Client: My target is acyl carrier protein from Clostridia, and my binder is a nanobody directed at a mostly helical patch on it.

Target sequence: MMFEKIVDKLSEYLKVDKSAITMDTNIRTDLGADSLTVVELLFALEQEYGITIPDDVVESLETVGSLVEYLEKVVK

Starting nanobody: EVQLVESGGGLVQAGGSLRLSCAASGFDVEYSITYWYRQAPGKEREWVAAIGRGGITQYADSVKGRFTISRDNSKNTVYLQMNSLKPEDTAVYYCNVLTLNGDRRILSYWGQGTQVTVSS

Predicted starting complex, target first:
């Protein structure tokens, strides 16, 4: 579902092992994403799902789970 | 000093090809995200293609299979190869580059644009 799709993107953009990623994984501190990588990742998701992610959501993004929950709300 | 210089635009017949260049100075495109956008008269600017720091590429549906974004790090230049051009591709094309400064702030730079005109 959405978790698996996000894990696939994270693995692709950060070259991390999918099996190490959980809902509690912190995208920045656990996976080492910097601000530019977060922008790149979120832009790809925006284009894939035809959405716009607000800047305040981008700035407050912490865990894989919080991204999953947000996307489940806004993507039909 | 940071500069982005687009080039390679021009007039081409439908079905033809052009290669746009976005040559950067003052930072390395290798460690940047580059987007191509275009804007036709009377329309909003629209995203066309992206290439990220890891070389991952993305394309708008309207150009998939016809356009290819690429990067040559030795020339510090990003390219947009445009094949099978259609009159609907007529627009001013802009490169937009996002990079990090030493304080980890994202800096955004835009070129001045290059005109592409596709005649039927």
């Amino acid at each position: 579902m959405m978790f698996e799709k996000i894990v696939d993107k994270l693995s692709e953009y950060l070259k991390v092992d999918k099996s190490a990623i959980t809902m509690d994984t912190n995208i920045r501190t656990d996976l080492g994403a910097d601000s530019l990588t977060v922008v790149e990742l979120l832009f790809a998701l925006e284009q894939e799902y035809g959405i716009t992610i607000p800047d305040d959501v981008v700035e407050s993004l912490e865990t894989v789970g919080s991204l999953v929950e947000y996307l489940e709300k806004v993507v039909k | 000093e940071v500069q982005l210089v687009e080039s390679g635009g021009g007039l081409v017949q439908a079905g033809g090809s052009l290669r746009l260049s976005c040559a950067a100075s003052g930072f390395d495109v290798e460690y940047s995200i580059t987007y191509w956008y275009r804007q036709a008269p009377g329309k909003e600017r629209e995203w066309v293609a992206a290439i990220g720091r890891g070389g991952i590429t993305q394309y708008a549906d309207s150009v998939k299979g016809r356009f290819t974004i690429s990067r040559d790090n030795s020339k510090n230049t990003v390219y947009l190869q445009m094949n099978s051009l259609k009159p609907e591709d007529t627009a001013v094309y802009y490169c937009n580059v996002l990079t990090l400064n030493g304080d980890r702030r994202i800096l955004s730079y835009w070129g001045q644009g290059t005109q592409v005109t596709v005649s039927s």

How do the two meet?

Consultant: Every structure and binding outcome here is a computational prediction, not an assay result. Numbering runs sequentially along each chain, without an antibody scheme.

The target offers hydrophobic L36, V39 and F43 beside acidic D34 and E40, with E12 and Y13 nearby. All three of the nanobody's binding loops, or CDRs, touch L36. CDR2 also reaches E12 and Y13, while framework W47 lies against target F43 and Q47. Each candidate is compared with the template, meaning the best design so far.

Client: Take E30S and I33L in CDR1, with G54I in CDR2. Binder I33 touches target L36 and E40; the other two have no stable contact. Is this worth synthesizing if my goal is tighter predicted binding?

Consultant: Probably not; predicted binding looks unchanged. L33 keeps the same partners, S30 makes no lasting contact, and I54 reaches target Y13 and K15. The added contact brings no net gain in this combination, so the template stays.

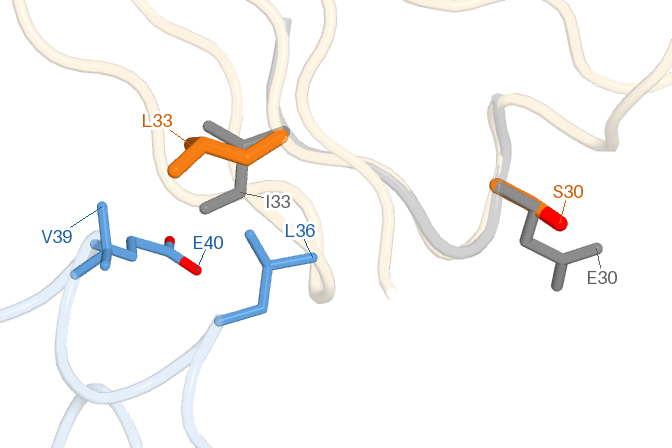
I33L and E30S with target L36, V39 and E40; close-ups show old side chains in gray, new ones in orange and target residues in blue. Dashes in these pictures mark polar contacts in a single prediction; some don't hold up in repeat predictions, and the text doesn't count them.

Client: Binder S32 grazes target L36, Y35 rests on F43, and I106 touches S35, L36 and V39. Evaluate S32K, Y35W and I106L: better, worse or equivalent?

Consultant: A far worse binder, by prediction. No reliable pose emerges, so there are no new contacts to read. The larger lysine or tryptophan may crowd the interface, but no replacement can be singled out.

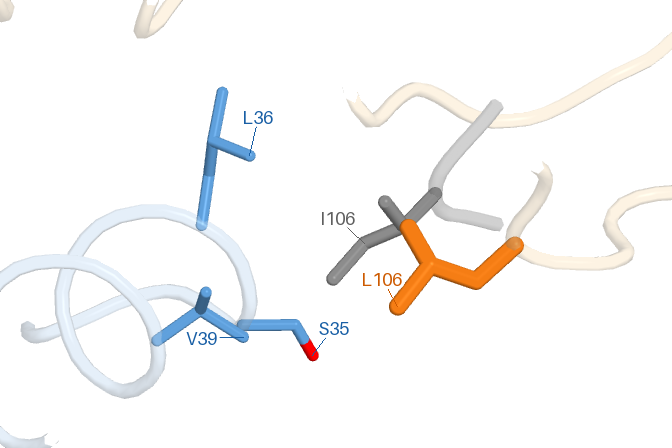
I106L with target S35, L36 and V39, the candidate overlaid on the template's pose.

Client: What do S32H and R104H do to modelled affinity? Binder S32 only brushes target L36, as R104 does S35.

Consultant: They sharply reduce predicted affinity, and the nanobody cannot be placed with confidence. Such faint original contacts don't explain the loss; an effect on loop shape is possible.

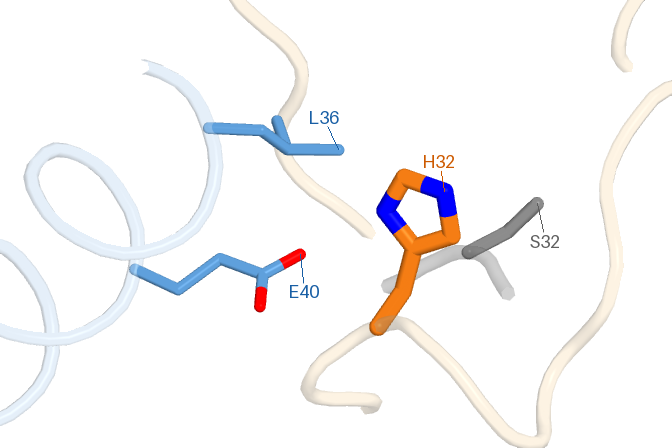
S32H with target L36 and E40.

Client: Estimate whether S32R with I56T improves, impairs or maintains binding. Binder S32 skims target L36, and I56 in CDR2 lies against E12 and Y13.

Consultant: It likely impairs binding severely, again without a trustworthy pose. Threonine offers the target's tyrosine less hydrophobic surface. However, each candidate enlarging binder S32 has lost its pose, so room there may be limited.

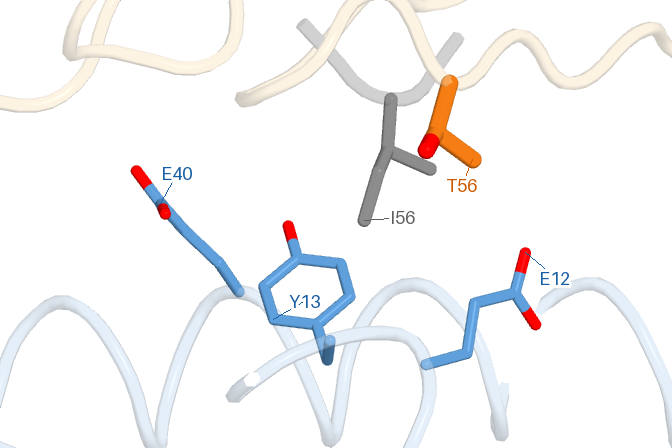
I56T with target E12, Y13 and E40.

Client: Next are I33K, Y35L and R53M. Binder I33 touches target L36 and E40, and Y35 touches F43. R53 forms a salt bridge with D34, hydrogen-bonds to T37 and leans on L36. Would omitting this candidate mean missing a better predicted binder?

Consultant: No, drop it; predicted binding declines steeply, with no dependable pose. Methionine cannot reproduce arginine's polar contacts, lysine brings charge near a hydrophobic patch, and leucine removes an aromatic ring. Any of these could contribute.

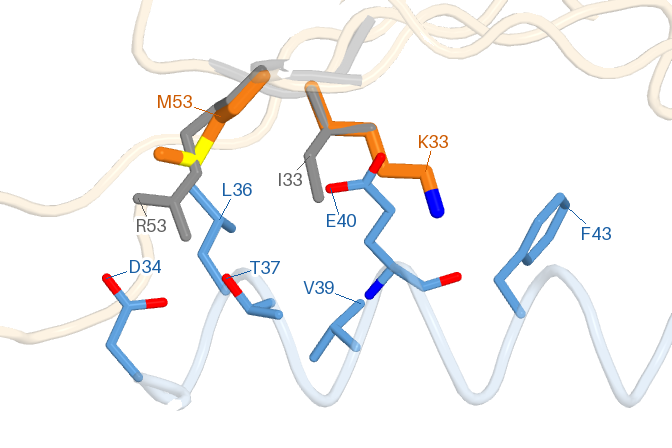
I33K and R53M with target D34, L36, T37, V39, E40 and F43, the candidate overlaid on the template's pose.

Client: G54I, with T99I and I106V in CDR3: keep or toss? Binder G54 has no stable contact, T99 grazes target L36, and I106 covers S35, L36 and V39.

Consultant: Keep; predicted binding improves, and all three enter the template. I54 rests on target Y13, I99 still only grazes L36, and V106 holds S35 and L36 while releasing V39. Binder R104 gains a backbone hydrogen bond to target S35. Covering Y13 may help, but G54I also appears in the earlier neutral candidate, so the credit cannot go to it alone.

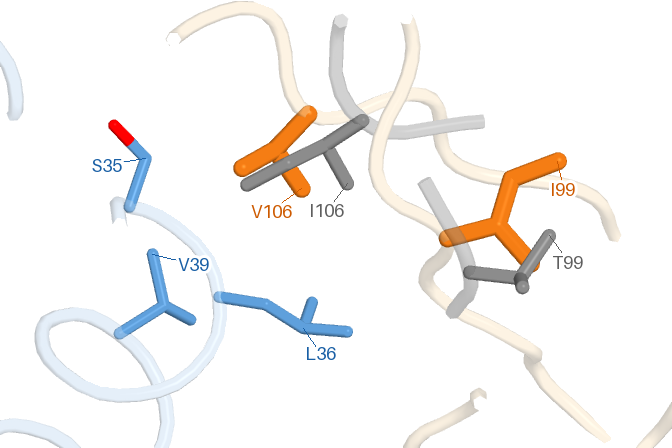
I106V and T99I with target S35, L36 and V39.

Client: Is a candidate with G52T, I56D and V106L expected to bind more tightly, and so worth making? Binder G52 brushes target E40, I56 contacts E12 and Y13, and V106 contacts S35 and L36.

Consultant: No, it is predicted to bind far worse. T52 meets target E40, D56 puts a negative charge near E12, and L106 retains only L36. Despite new contacts elsewhere, hydrogen bonds from binder Q58 to Y13 and R104 to S35 disappear. Repulsion between the two acids is a plausible contributor.

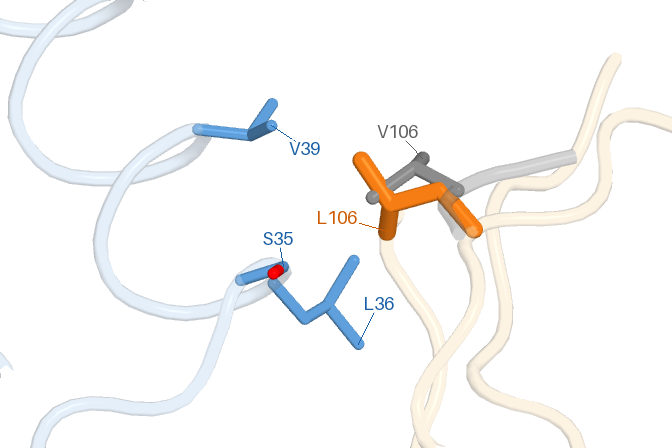
V106L with target S35, L36 and V39.

Client: Evaluate A50L with L98Y: better, worse or equivalent? Binder A50 has no steady partner, and L98 lightly touches target L36 and V39.

Consultant: A worse binder, as modelled. L50 reaches target F43 and Y98 settles against V39. Those contacts look suitable and don't explain the decline, though the extra bulk may be hard to accommodate.

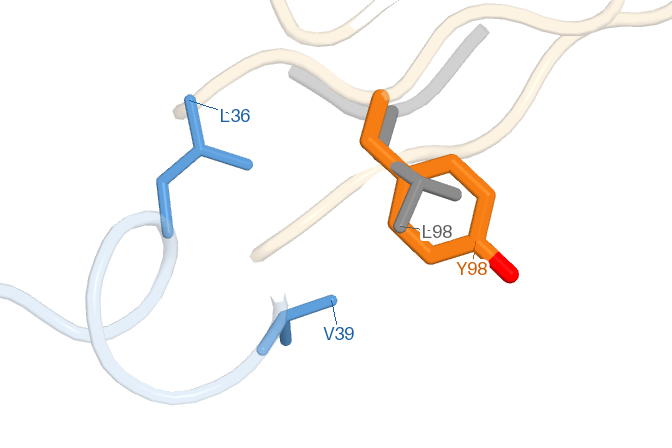
L98Y with target L36 and V39.

Client: Binder R104 hydrogen-bonds through its backbone to target S35 and also bonds to the backbone of E59, but sits near the target's positive R28. V106 touches S35 and L36. What do R104G and V106L do to predicted affinity?

Consultant: They reduce computed affinity. G104 has no stable contact, while L106 keeps both of valine's partners. Lost hydrogen bonds or leucine's different shape could be responsible; this pair doesn't separate them.

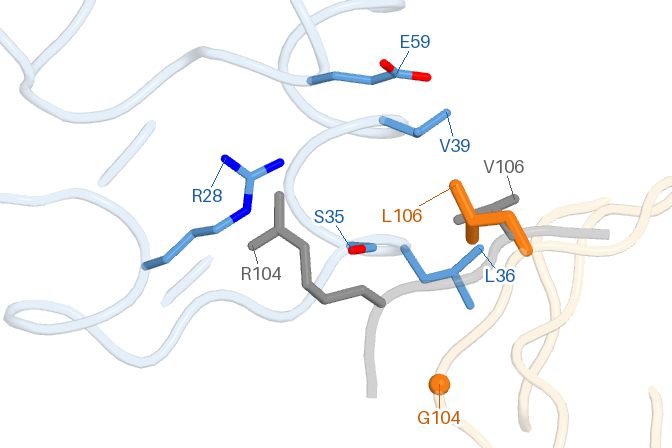
V106L and R104G with target R28, S35, L36, V39 and E59.

Client: Estimate the effect of I33L, I56M and R104G. Binder I33 contacts target L36 and E40, I56 contacts E12 and Y13, and R104 bonds to S35 and E59 near R28.

Consultant: They likely impair binding. L33 keeps its partners and G104 just brushes target S35. M56 holds E12 but loses Y13, suggesting that flexible methionine covers the aromatic ring less well than branched isoleucine.

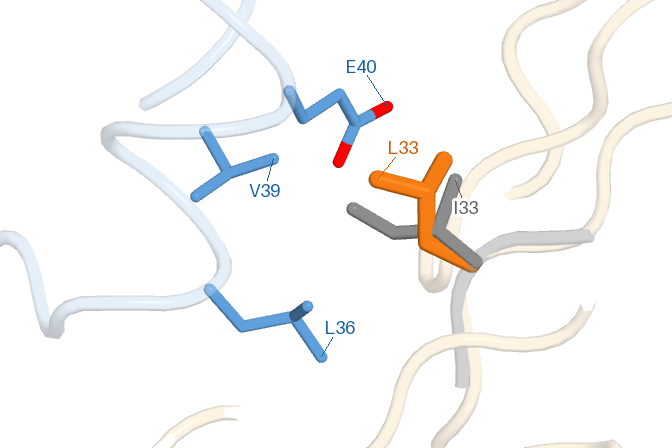
I33L with target L36, V39 and E40.

Client: If I leave R53L with I56F off the panel, do I miss a better predicted binder? Binder R53 engages target D34, L36 and T37, while I56 lies on E12 and Y13.

Consultant: No; binding is expected to fall sharply. F56 keeps both partners. L53 touches target L36 and T37 and makes a backbone hydrogen bond to E40, but the D34 salt bridge and T37 hydrogen bond are gone. Hydrophobic contact probably cannot replace them, although phenylalanine's bulk may also cost something.

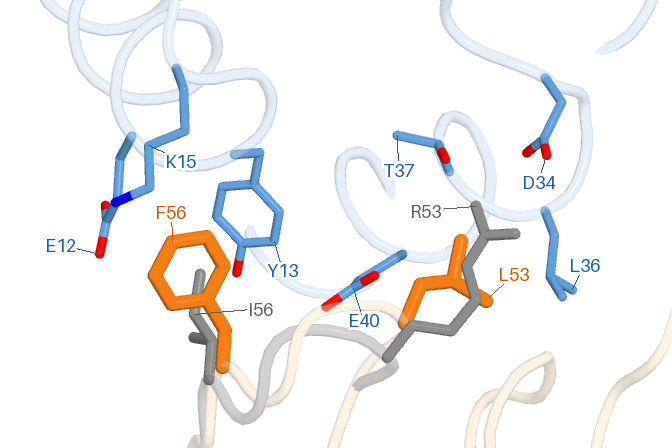
R53L and I56F with target E12, Y13, K15, D34, L36, T37 and E40.

Client: Q58I, R104A and V106Y: keep or toss? Binder Q58 hydrogen-bonds to target Y13 and touches A44, R104 bonds to S35 and E59, and V106 meets S35 and L36.

Consultant: Toss; modelled binding worsens greatly. I58 contacts target F43 and A44, and A104 has no steady partner. Y106 covers S35, L36 and V39 and hydrogen-bonds to the S35 backbone. Other contacts form too, but binder I56 loses E12 and L100 loses D34. Fitting the new side chains may disturb packing across the site.

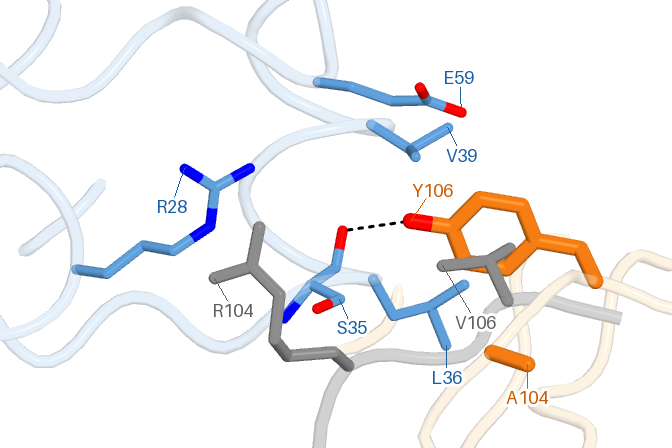
V106Y and R104A with target R28, S35, L36, V39 and E59.

Client: In CDR3, I99 grazes target L36 and D103 grazes S35. Is I99P with D103E worth synthesizing?

Consultant: No, it is expected to bind far worse. P99 has no lasting contact, E103 skims target V39, and the pose shifts. Binder Y35 and W47 both leave F43, I33 trades L36 for F43, and R53 gains bonds to E40. Proline restricts the backbone and may reshape CDR3, which would let a marginal contact position affect the whole interface.

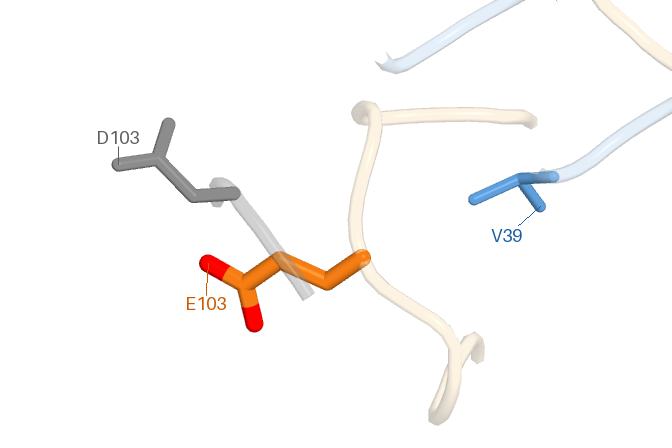
D103E with target V39, the template overlaid on the candidate's pose.

Client: Evaluate I33L with R104G: better, worse or equivalent? Binder I33 touches target L36 and E40; R104 bonds to S35 and E59 close to R28.

Consultant: A better binder, by prediction, and this becomes the template. L33 keeps both partners, while G104 only brushes S35. Relief of repulsion from target R28 or a better leucine fit may outweigh the lost bonds. The earlier candidate with these replacements plus I56M fares worse, which isolates methionine as the liability there.

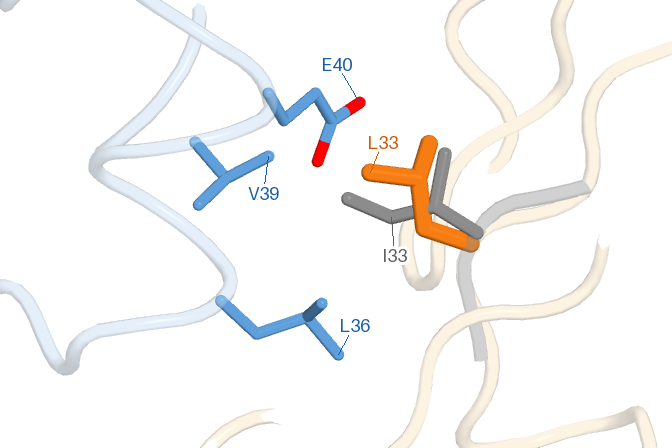
I33L with target L36, V39 and E40.

Client: What do D28P, I56S and Q58N do to computed affinity? Binder D28 has no stable contact, I56 meets target E12 and Y13, and Q58 now just rests on A44.

Consultant: They greatly reduce expected affinity. P28 has no steady partner, S56 keeps both neighbors and hydrogen-bonds to target E40, and N58 scarcely reaches Y13 and A44. The smaller side chains may pack less snugly, or proline may distort CDR1.

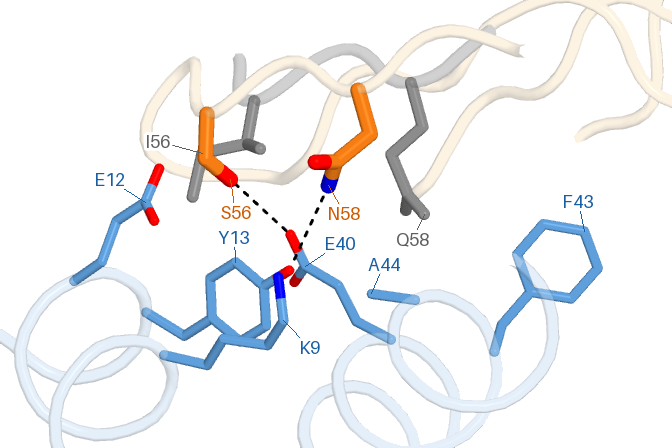
I56S and Q58N with target K9, E12, Y13, E40, F43 and A44.

Client: Estimate the effect of Y31D, S32A and Q58F. Binder Y31 skims target L36, S32 now has no stable contact, and Q58 touches A44.

Consultant: They likely impair binding. D31 still skims L36 and A32 gains no partner. F58 contacts target F43 and A44, while binder L33 gains V39 and A50 gains F43. These contacts don't explain the loss; adding an acid against an acidic target is one possible cost.

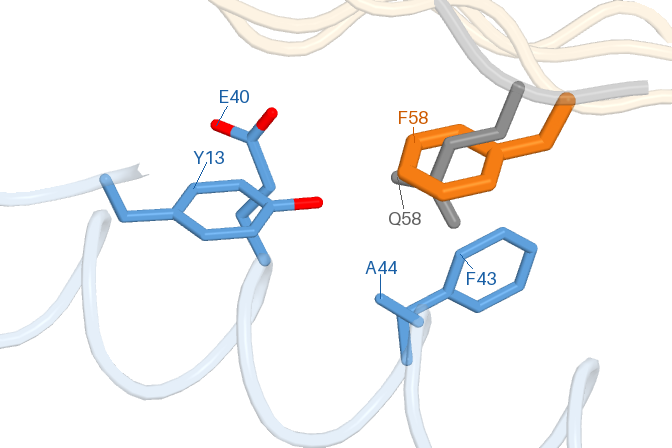
Q58F with target Y13, E40, F43 and A44.

Client: Would skipping R53V with L98I mean missing a better predicted binder? Binder R53 engages target D34, L36 and T37, and L98 now rests on L36.

Consultant: No, skip it; computed binding declines steeply. Both new side chains touch L36, and the V53 backbone bonds to E40. Binder L33 and V106 gain V39, but V106 loses L36. Losing arginine's bonds to D34 and T37 is the likeliest cause, consistent with the methionine and leucine candidates.

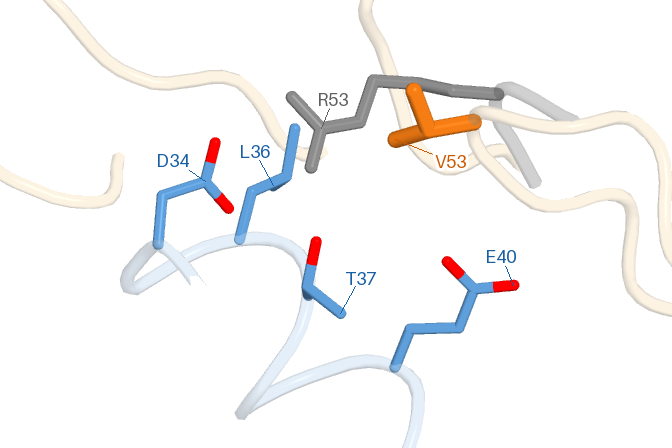
R53V with target D34, L36, T37 and E40.

Client: G52E with Q58F: keep or toss? Binder G52 grazes target E40, and Q58 lies against A44.

Consultant: Either; predicted binding is about the same, so the template stays. E52 hydrogen-bonds to target Y13 and contacts Y13 and E40, while F58 spans F43, A44 and Q47. Binder A50 and R53 gain contacts, but I56 loses E12. That loss, or placing glutamate beside E40, may offset the gains.

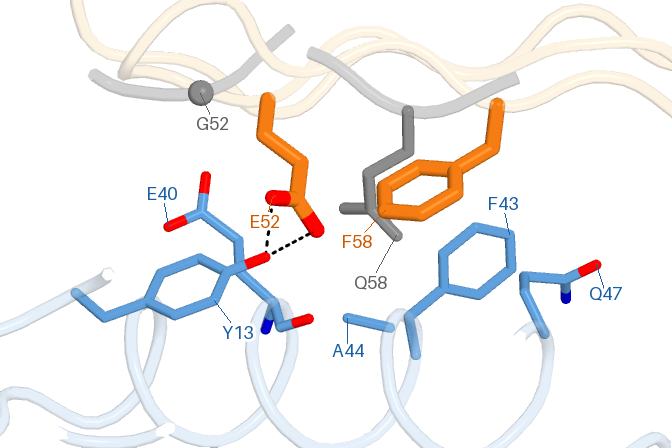
Q58F and G52E with target Y13, E40, F43, A44 and Q47.

Client: Which design is best overall?

Consultant: The template carrying I33L, G54I, T99I, R104G and I106V. It is predicted to bind far better than the starting nanobody, and its interface is modelled with confidence.

Final sequence: EVQLVESGGGLVQAGGSLRLSCAASGFDVEYSLTYWYRQAPGKEREWVAAIGRIGITQYADSVKGRFTISRDNSKNTVYLQMNSLKPEDTAVYYCNVLILNGDGRVLSYWGQGTQVTVSS

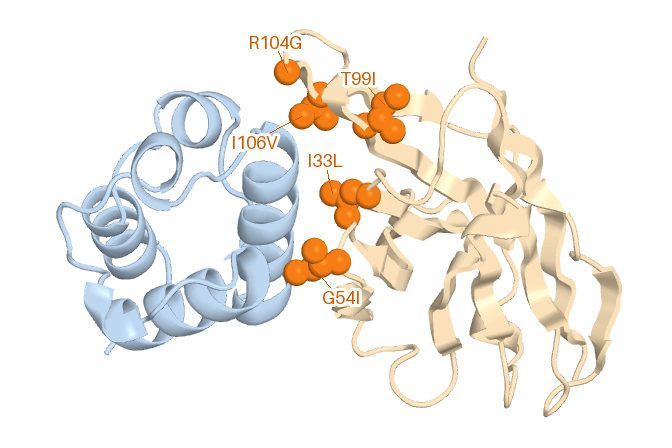
The whole final complex, with the target pale blue, the binder pale orange and side chains that differ from the start as orange spheres.

Client: What does this target want from a binder?

Consultant: The predictions favor moderately sized hydrophobic side chains around target L36, supplied by binder L33, L98, L100 and V106. Aromatic Y35 and W47 cover target F43, isoleucines at 54 and 56 cover Y13, and Q58 rests on A44. They also favor arginine at binder 53, which pairs with target D34 and hydrogen-bonds to T37; every candidate replacing it is predicted to bind far worse. At binder 104, near target R28, glycine is favored in combination with L33.

The predictions discourage an acid or methionine at binder 56, large side chains at 32, leucine or tyrosine at 106, and proline at 28 or 99. Most of those warnings are inferences from grouped replacements. Extra contacts alone often bring no predicted gain, so the favored design preserves the arginine's bonds and the close hydrophobic cover of target Y13, L36 and F43.